The target was a recombinase family protein from Streptomyces.

Target sequence: MASTQQDSQPAVPVRAVLYVCCERSLLRPALGAERAEEEGRAFAAERDITILETVTDPYGQPDPARRSGWQRVRELAHLGDIGMVIVRWPPSIAPEMPHDLRRRETSKLKEHGVDVRYSWAPPVAAGRPR

Starting minibinder sequence: SPEELYRRLFEFLLRLFYREMKDEIEEQYGVKNINEEEFYNLLRRLGMSDEELMETMDEFISERGMREFRRDLAQ

Predicted structure:
């Protein structure tokens, strides 16, 4: 029987959660979230990563442990369901200051074998292929 | 003046962007302990014009960044 699966082959594909937590722009209120999801899906497609779930938090709570969506991310990591969290950029997890909350959260995920990856990158002049 | 306001906004946003993205850019491009000027120059070498950088920083810092900038201007 020939294997014709559309997904990744014998190596176990990385399963990820796409986490979205973006400040609303006054001019274009949904743009940040739309960009985060678009960039995250492109990041995953380029690397043959399966997005198991998209989790969204409203912006405003600086401590990720107090956000219901991030609590879900932690739960998925503790259960062993994911190997990766895709986030647009570091402030979506927590601001750099105070208290090193960002480093706390990323370290905890790494202890469970879960990498945090950031989907934003400087655009290349020729535009990015798919 | 509009030119001065733009310059001050650009510098303010660059400072915030640098603080939040420094570690990720260092890791991604294999550099260490870059300061704000080196961070900016790296992004320029990677192909970001000042205009593209301003648009990116605006998306990055949206409502929170603007509130902090307005407070800074009121000084």
């Amino acid at each position: 029987m020939a294997s014709t699966q559309q997904d990744s082959q014998p190596a176990v594909p990385v399963r990820a959660v796409l986490y979205v937590c973006c400040e609303r722009s006054l001019l274009r209120p949904a743009l940040g979230a739309e960009r985060a999801e678009e960039e995250g899906r492109a990041f995953a497609a380029e690397r043959d990563i399966t997005i198991l779930e998209t989790v969204t938090d409203p912006y405003g709570q600086p401590d990720p442990a107090r956000r219901s969506g991030w609590q879900r991310v932690r739960e998925l990591a503790h259960l062993g369901d994911i190997g990766m969290v895709i986030v647009r950029w570091p402030p979506s997890i927590a601001p750099e200051m105070p208290h090193d909350l960002r480093r706390r959260e990323t370290s905890k995920l790494k202890e469970h074998g879960v990498d945090v990856r950031y989907s934003w990158a400087p655009p290349v002049a020729a535009g990015r292929p798919r | 003046s509009p030119e001065e306001l733009y310059r001050r906004l650009f510098e303010f946003l660059l400072r915030l962007f640098y603080r939040e993205m420094k570690d990720e850019i260092e890791e991604q491009y294999g550099v260490k302990n870059i300061n704000e000027e080196e961070f900016y120059n790296l992004l320029r070498r990677l192909g970001m014009s000042d205009e593209e950088l301003m648009e990116t920083m605006d998306e990055f810092i949206s409502e929170r960044g603007m509130r902090e900038f307005r407070r800074d201007l009121a000084q």

All structures and binding outcomes here were predicted by a computer model, and none was measured.

## Round 1: E27K

Binder E27, in helix 1, had no lasting contact with the target. Reversing its charge with E27K was computed to be favorable, and the variant became the best design so far. K27 made no lasting contact either, although neighboring binder Q28 gained a hydrogen bond to the backbone of target W120. The benefit may have been indirect, through local helix geometry or overall charge.

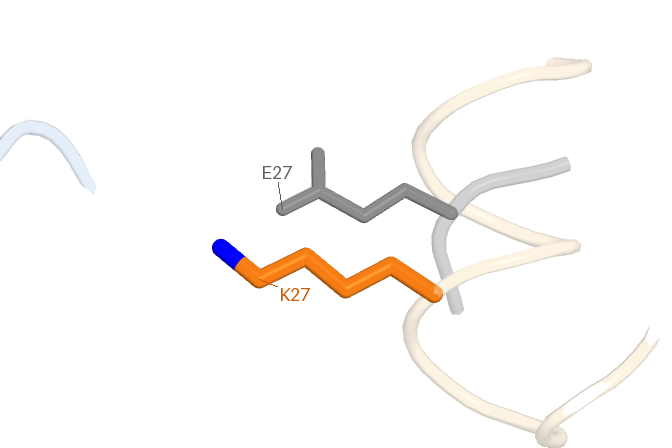
E27K, with the old side chain in gray and the new one in orange; target residues, otherwise blue, were too distant to be drawn. Only one of the repeated predictions is pictured each time, with dashes for its possible hydrogen bonds; some don't hold up in repeat predictions, and the text doesn't count them.

## Round 2: F60M

F60M replaced a helix 3 phenylalanine that rested against target W89 and P91. The predicted effect was positive, and the substitution was kept. Methionine met the same residues, while binder Q28 lost its hydrogen bond to target W120. A flexible nonpolar chain may have fitted this surface more easily than a rigid ring, though the unchanged partners left the reason uncertain.

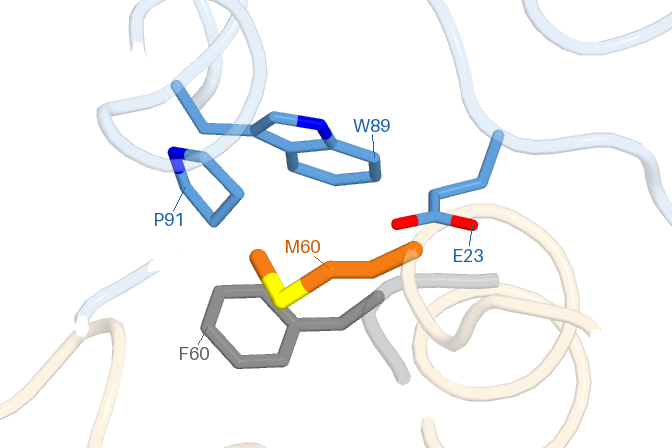
F60M with target E23, W89 and P91.

## Round 3: E20K

Binder E20, in helix 1, lay against target P91, formed a salt bridge with R102 and hydrogen-bonded to the backbone of E96, close to that residue's negative charge. E20K was predicted to destabilize the complex severely and was dropped.

Lysine retained only the P91 contact. Binder M60 also left target W89 and P91, and new contacts elsewhere did not compensate. The salt bridge and backbone bond probably outweighed any repulsion between the glutamates, whereas lysine brought a positive charge toward target R102.

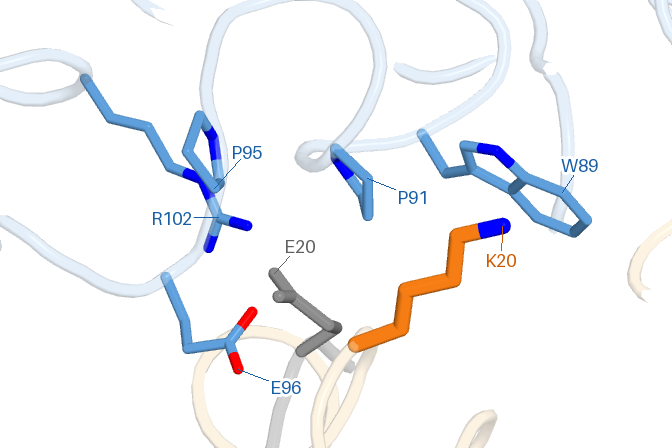
E20K among target W89, P91, P95, E96 and R102.

## Round 4: L43R/L46F

L43R/L46F changed two leucines in binder helix 2, where L46 sat against target P122 and L43 grazed it. The pair was far inferior by the score to the best design so far, so both leucines stayed.

R43 had no persistent partner, and F46 only skimmed target P122 and P123. Binder M48 lost P122 as well, although binder Q28 gained target A121. A charge or a bulky ring probably disturbed the nonpolar cluster around the proline, but neither substitution was tested alone.

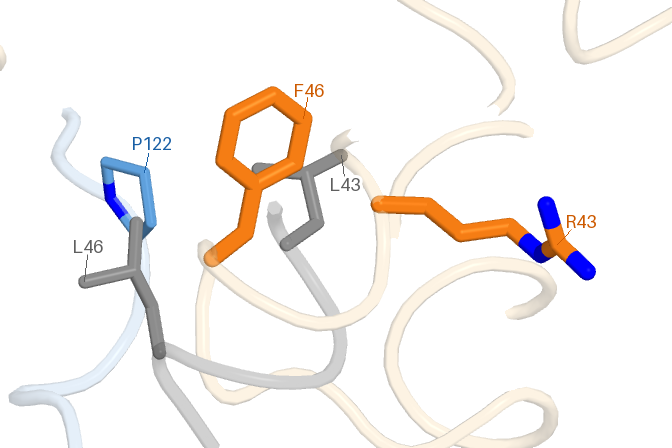
L43R/L46F beside target P122.

## Round 5: T56Y/E59W

In binder helix 3, T56 contacted target W89 and W120, while E59 lay against target R35 and W89 and formed salt bridges with R35 and R88. The predicted effect of T56Y/E59W was strongly negative, and it was not kept. The model could not place this binder reliably, so no new contacts could be assigned. Crowding by the large rings and loss of the acid were both plausible causes.

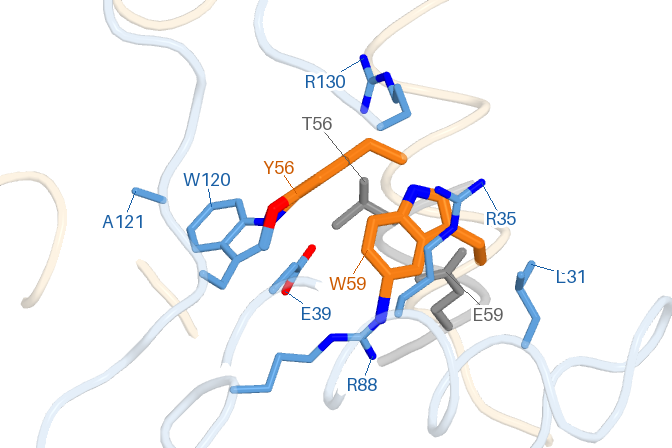
T56Y/E59W with nearby target residues, including R35, R88 and W120.

## Round 6: Y29V/M60V

Y29V/M60V shortened binder Y29, which brushed target P122 from helix 1, and binder M60, which covered target W89 and P91. Predicted binding was essentially unchanged, and the pair was not adopted.

V29 had no regular target contact, while V60 kept methionine's partners. Binder E20 gained target P95, binder M21 gained target P91, and binder Q28 again bonded to the target W120 backbone. Either the smaller side chains cost little here or those gains offset the cost.

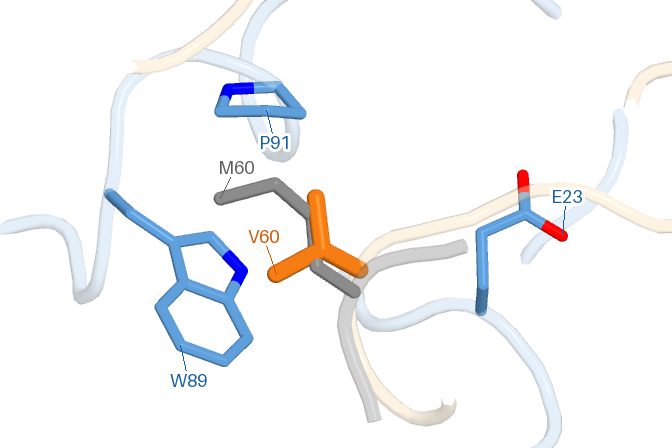
M60V with target E23, W89 and P91.

## Round 7: M48Q/S62E

M48Q/S62E altered two binder loop residues. M48 nestled against target W120, P122 and P123, whereas S62 only approached the edges of target E23 and Y59. The variant was expected to be a much weaker binder and was set aside.

Q48 kept the prolines but lost W120, and E62 lightly touched target E23. Binder D23 also came near the like charge of target E96, and binder D58 lost its hydrogen bond to target S25. A polar amide probably suited the nonpolar patch poorly, though the added acid near target E23 could have contributed.

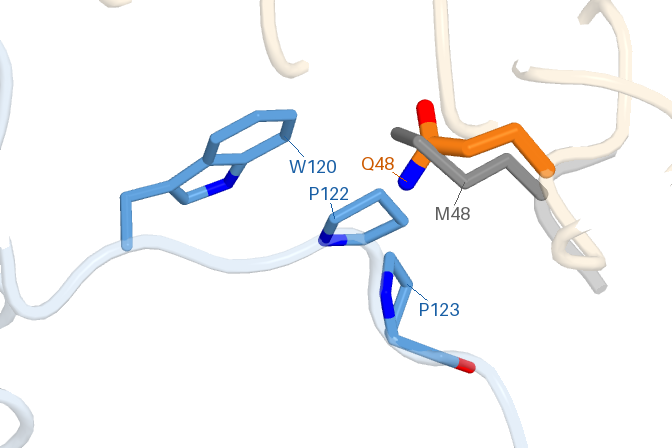
M48Q against target W120, P122 and P123.

## Round 8: F17L/E55Y

Binder F17, in helix 1, leaned on target W120, while E55, in helix 3, had no consistent partner. F17L/E55Y was computed to be unfavorable and was discarded. Leucine no longer reached W120. Y55 settled against target L27 and R28, and binder E59 gained a salt bridge to that arginine. The lost aromatic contact may have mattered more than these additions, although the pairing left that unproven.

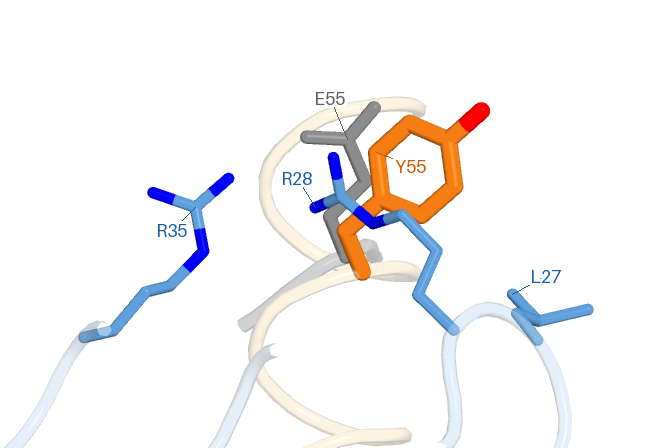
E55Y with target L27, R28 and R35.

## Round 9: Q28R/S62G

Q28R/S62G changed two residues with only glancing contacts: binder Q28, in helix 1, with target A121, and the loop residue S62 with target E23 and Y59. The pair was predicted to stabilize the complex and became part of the best design so far.

The new arginine lay against A121 and hydrogen-bonded to the backbones of target Y118 and W120. G62 just reached target R24 and L26. Arginine's reach and hydrogen-bond donors offered one explanation, and glycine's backbone freedom another.

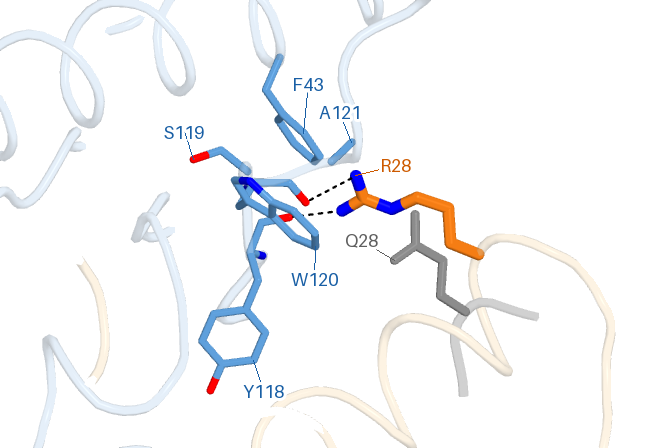
Q28R near target F43, Y118, S119, W120 and A121.

## Round 10: R28M/I61L

R28M/I61L replaced that binder arginine, with its A121 contact and bonds to the target backbone, along with helix 3 residue I61, which had no stable partner. The result was superior by the score, and both substitutions were carried forward.

M28 kept target A121 without the hydrogen bonds, and L61 made faint contact with target E23. Those bonds were therefore dispensable in this combination. A long side chain lying against A121 may have been the useful feature shared by arginine and methionine, but the contacts did not clearly explain the gain.

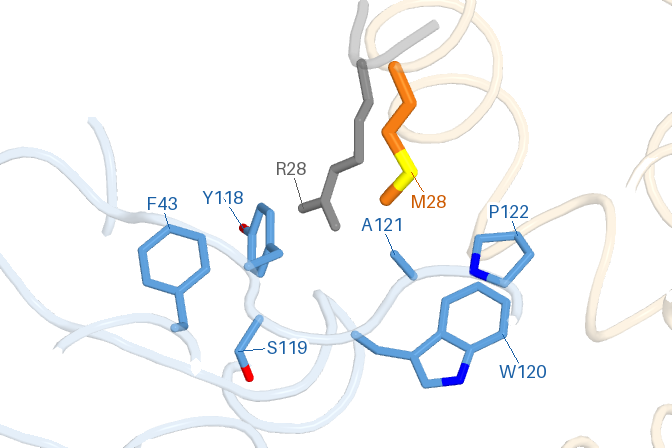
Binder R28M near target F43 and the stretch from Y118 to P122.

## Round 11: E20Y/E59T

E20Y/E59T removed two binder acids. E20 touched target P91, P95 and E96 and paired with R102, while E59 touched target W89 and paired with R35 and R88. The predicted effect was negative, so both glutamates remained.

Y20 lay against target W89, P91 and E96. T59 met target L31 and G32 and hydrogen-bonded to R88. Binder T56 lost target W89, and binder M60 lost P91. The new neutral contacts apparently fell short of replacing the salt bridges and the packing around them.

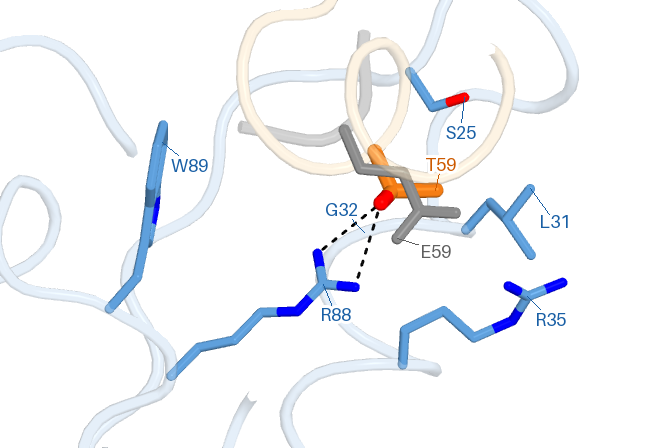
E59T with target S25, L31, G32, R35, R88 and W89.

## Round 12: E52G

Binder E52, in helix 3, only grazed target P123. E52G was computed to be about neutral and was not retained. Glycine had no sustained target contact, and the result suggested that this peripheral side chain contributed little.

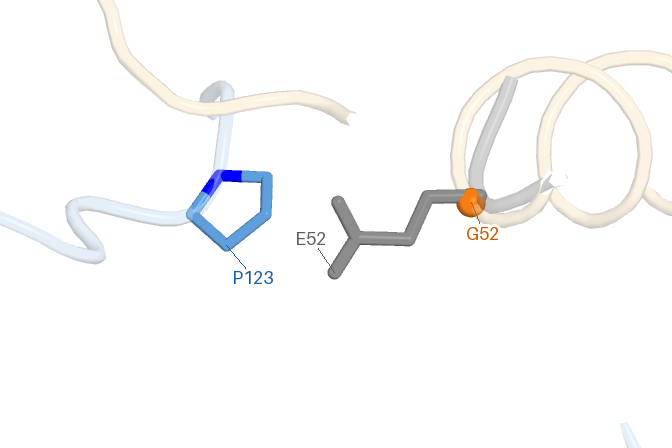
E52G beside target P123.

## Round 13: M48D

M48D put an acid at the binder loop position where methionine spanned target W120, P122 and P123. It was computed to be highly unfavorable, and M48 stayed.

Aspartate kept only a slight touch on P123. Contacts also shifted in binder helix 3, where T56 lost target W89 and D58 no longer rested on target S25. This single substitution isolated the importance of position 48. As with glutamine in round 7, a polar group probably could not replace methionine's cover of the tryptophan and prolines, and aspartate was also shorter and costlier to bury.

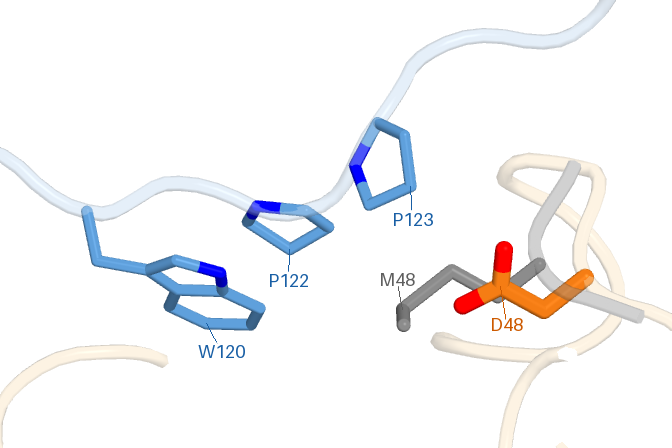
M48D with target W120, P122 and P123.

## Round 14: R19W

R19W replaced a binder helix 1 arginine at the fringe of target E96. By the score it was roughly level with the best design so far, which stayed unchanged. Tryptophan found no lasting partner, although binder R64 gained a salt bridge with target E23. The large ring probably sat too far outside the interface to help.

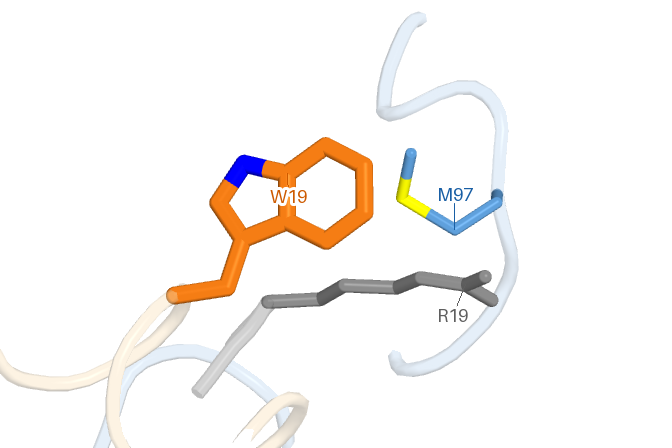
R19W near target M97.

## Round 15: E59T/G62F

Binder E59 lay against target W89 and bridged to R35 and R88, while G62 skirted the target loop from E23 to L26. E59T/G62F was predicted to destabilize the complex greatly and was dropped.

T59 again met target L31 and G32 and hydrogen-bonded to R88. F62 rested on target L26 and made a backbone hydrogen bond with E23. As in round 11, binder T56 lost target W89, M60 lost target P91, and E55 lost a salt bridge to target R28. The repeated pattern implicated E59T, though replacing the flexible glycine may have added to the cost.

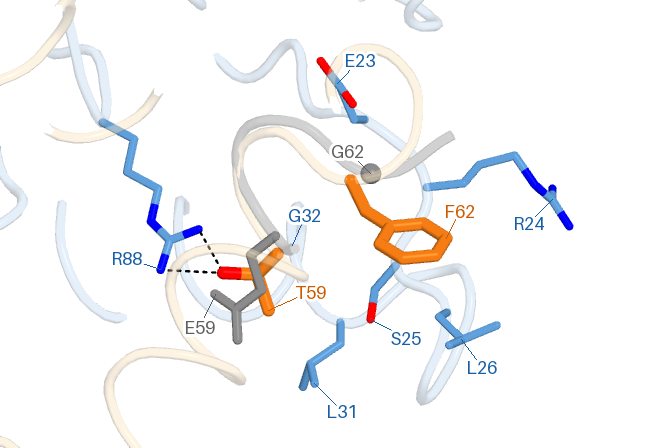
E59T/G62F with target E23 to L26, L31, G32 and R88.

## Round 16: E11R/M60V

E11R/M60V changed binder E11, a helix 1 residue without a regular target partner, and M60, which lay over target W89 and P91. This variant was expected to be a weaker binder and was not kept.

R11 stayed off the target and V60 retained methionine's partners, but binder F17 lost target W120. Since M60V had been part of a neutral pair in round 6, valine alone was not an established cause. The charge reversal or the intervening substitutions could have made the difference.

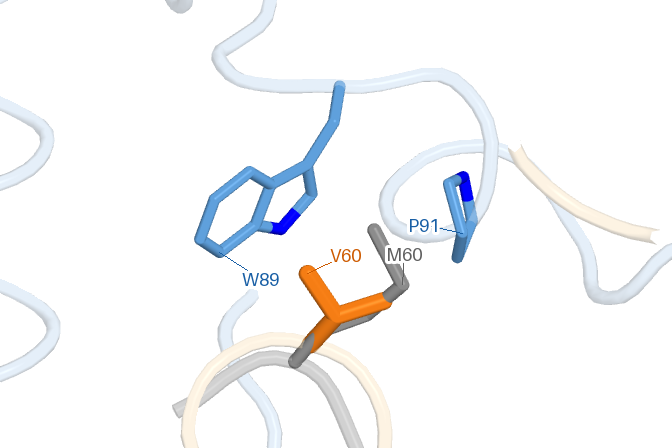
M60V against target W89 and P91.

## Round 17: Y29W/R64P

Binder Y29 now rested on target P122, and R64, in helix 4, on target P95. Y29W/R64P was inferior by the score and was set aside. W29 contacted target A125 and P129 instead, P64 met target E23, and binder L46 gained target V124. Leaving the original proline contacts may have been costly, and the new proline may also have strained helix 4.

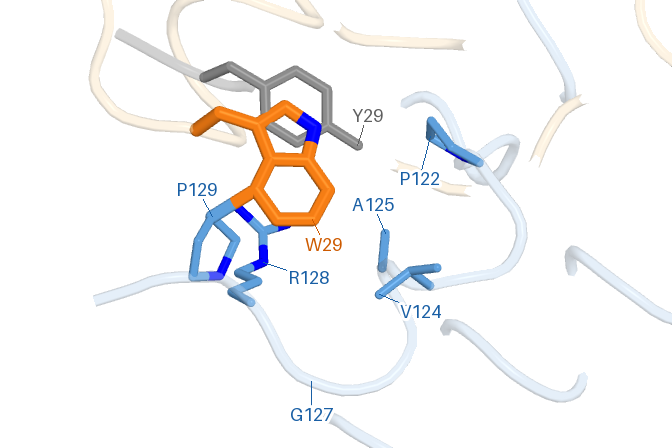
Y29W with nearby target residues, including P122, V124, A125 and P129.

## The resulting design

The best design overall came from round 10 and carried E27K/Q28M/F60M/I61L/S62G relative to the start. It was expected to be a much stronger binder than the starting design, and its interface was modelled with confidence.

Final sequence: SPEELYRRLFEFLLRLFYREMKDEIEKMYGVKNINEEEFYNLLRRLGMSDEELMETMDEMLGERGMREFRRDLAQ

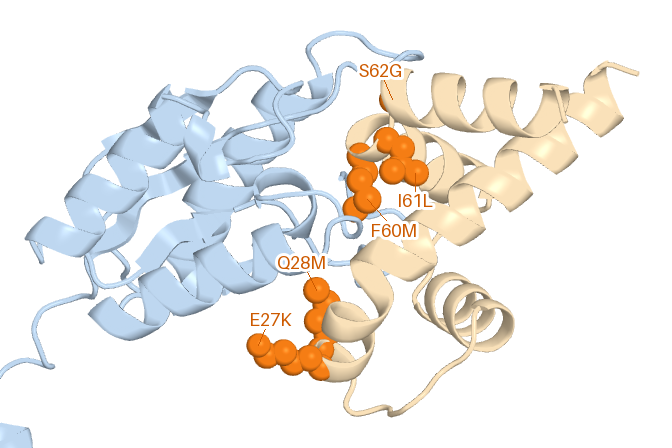
The whole final complex, with the target in pale blue, the binder in pale orange and side chains differing from the start as orange spheres.

## What the predictions favored

The predictions favored close, largely nonpolar cover of target W89, P90 and P91 and of W120 through P123. Binder F17, M21, M48, T56 and M60 covered the tryptophans, while I25, Y29, L43 and L46 gathered around target P122. A long, flexible, nonpolar side chain had the clearest support at binder position 48. Methionine was also preferred to phenylalanine at 60, where the evidence on valine was mixed. Binder M28, L61 and G62 were favored only within pairs, and K27 helped without a direct contact.

Around this core, the predictions favored binder acids facing target arginines: E20 toward R102, and E59 toward R35 and R88. Binder D58 and E63 engaged the target loop from R24 to L27 but were never varied.

The clearest things to avoid were a positive charge at binder position 20 and an acid at 48. Paired substitutions also argued against glutamine at 48, removing the acid at 59, shrinking F17, placing large rings at 56 and 59, and adding charge or bulk to the leucines beside target P122. The predictions generally favored preserving the nonpolar core and its flanking salt bridges over trading them for new contacts at the rim.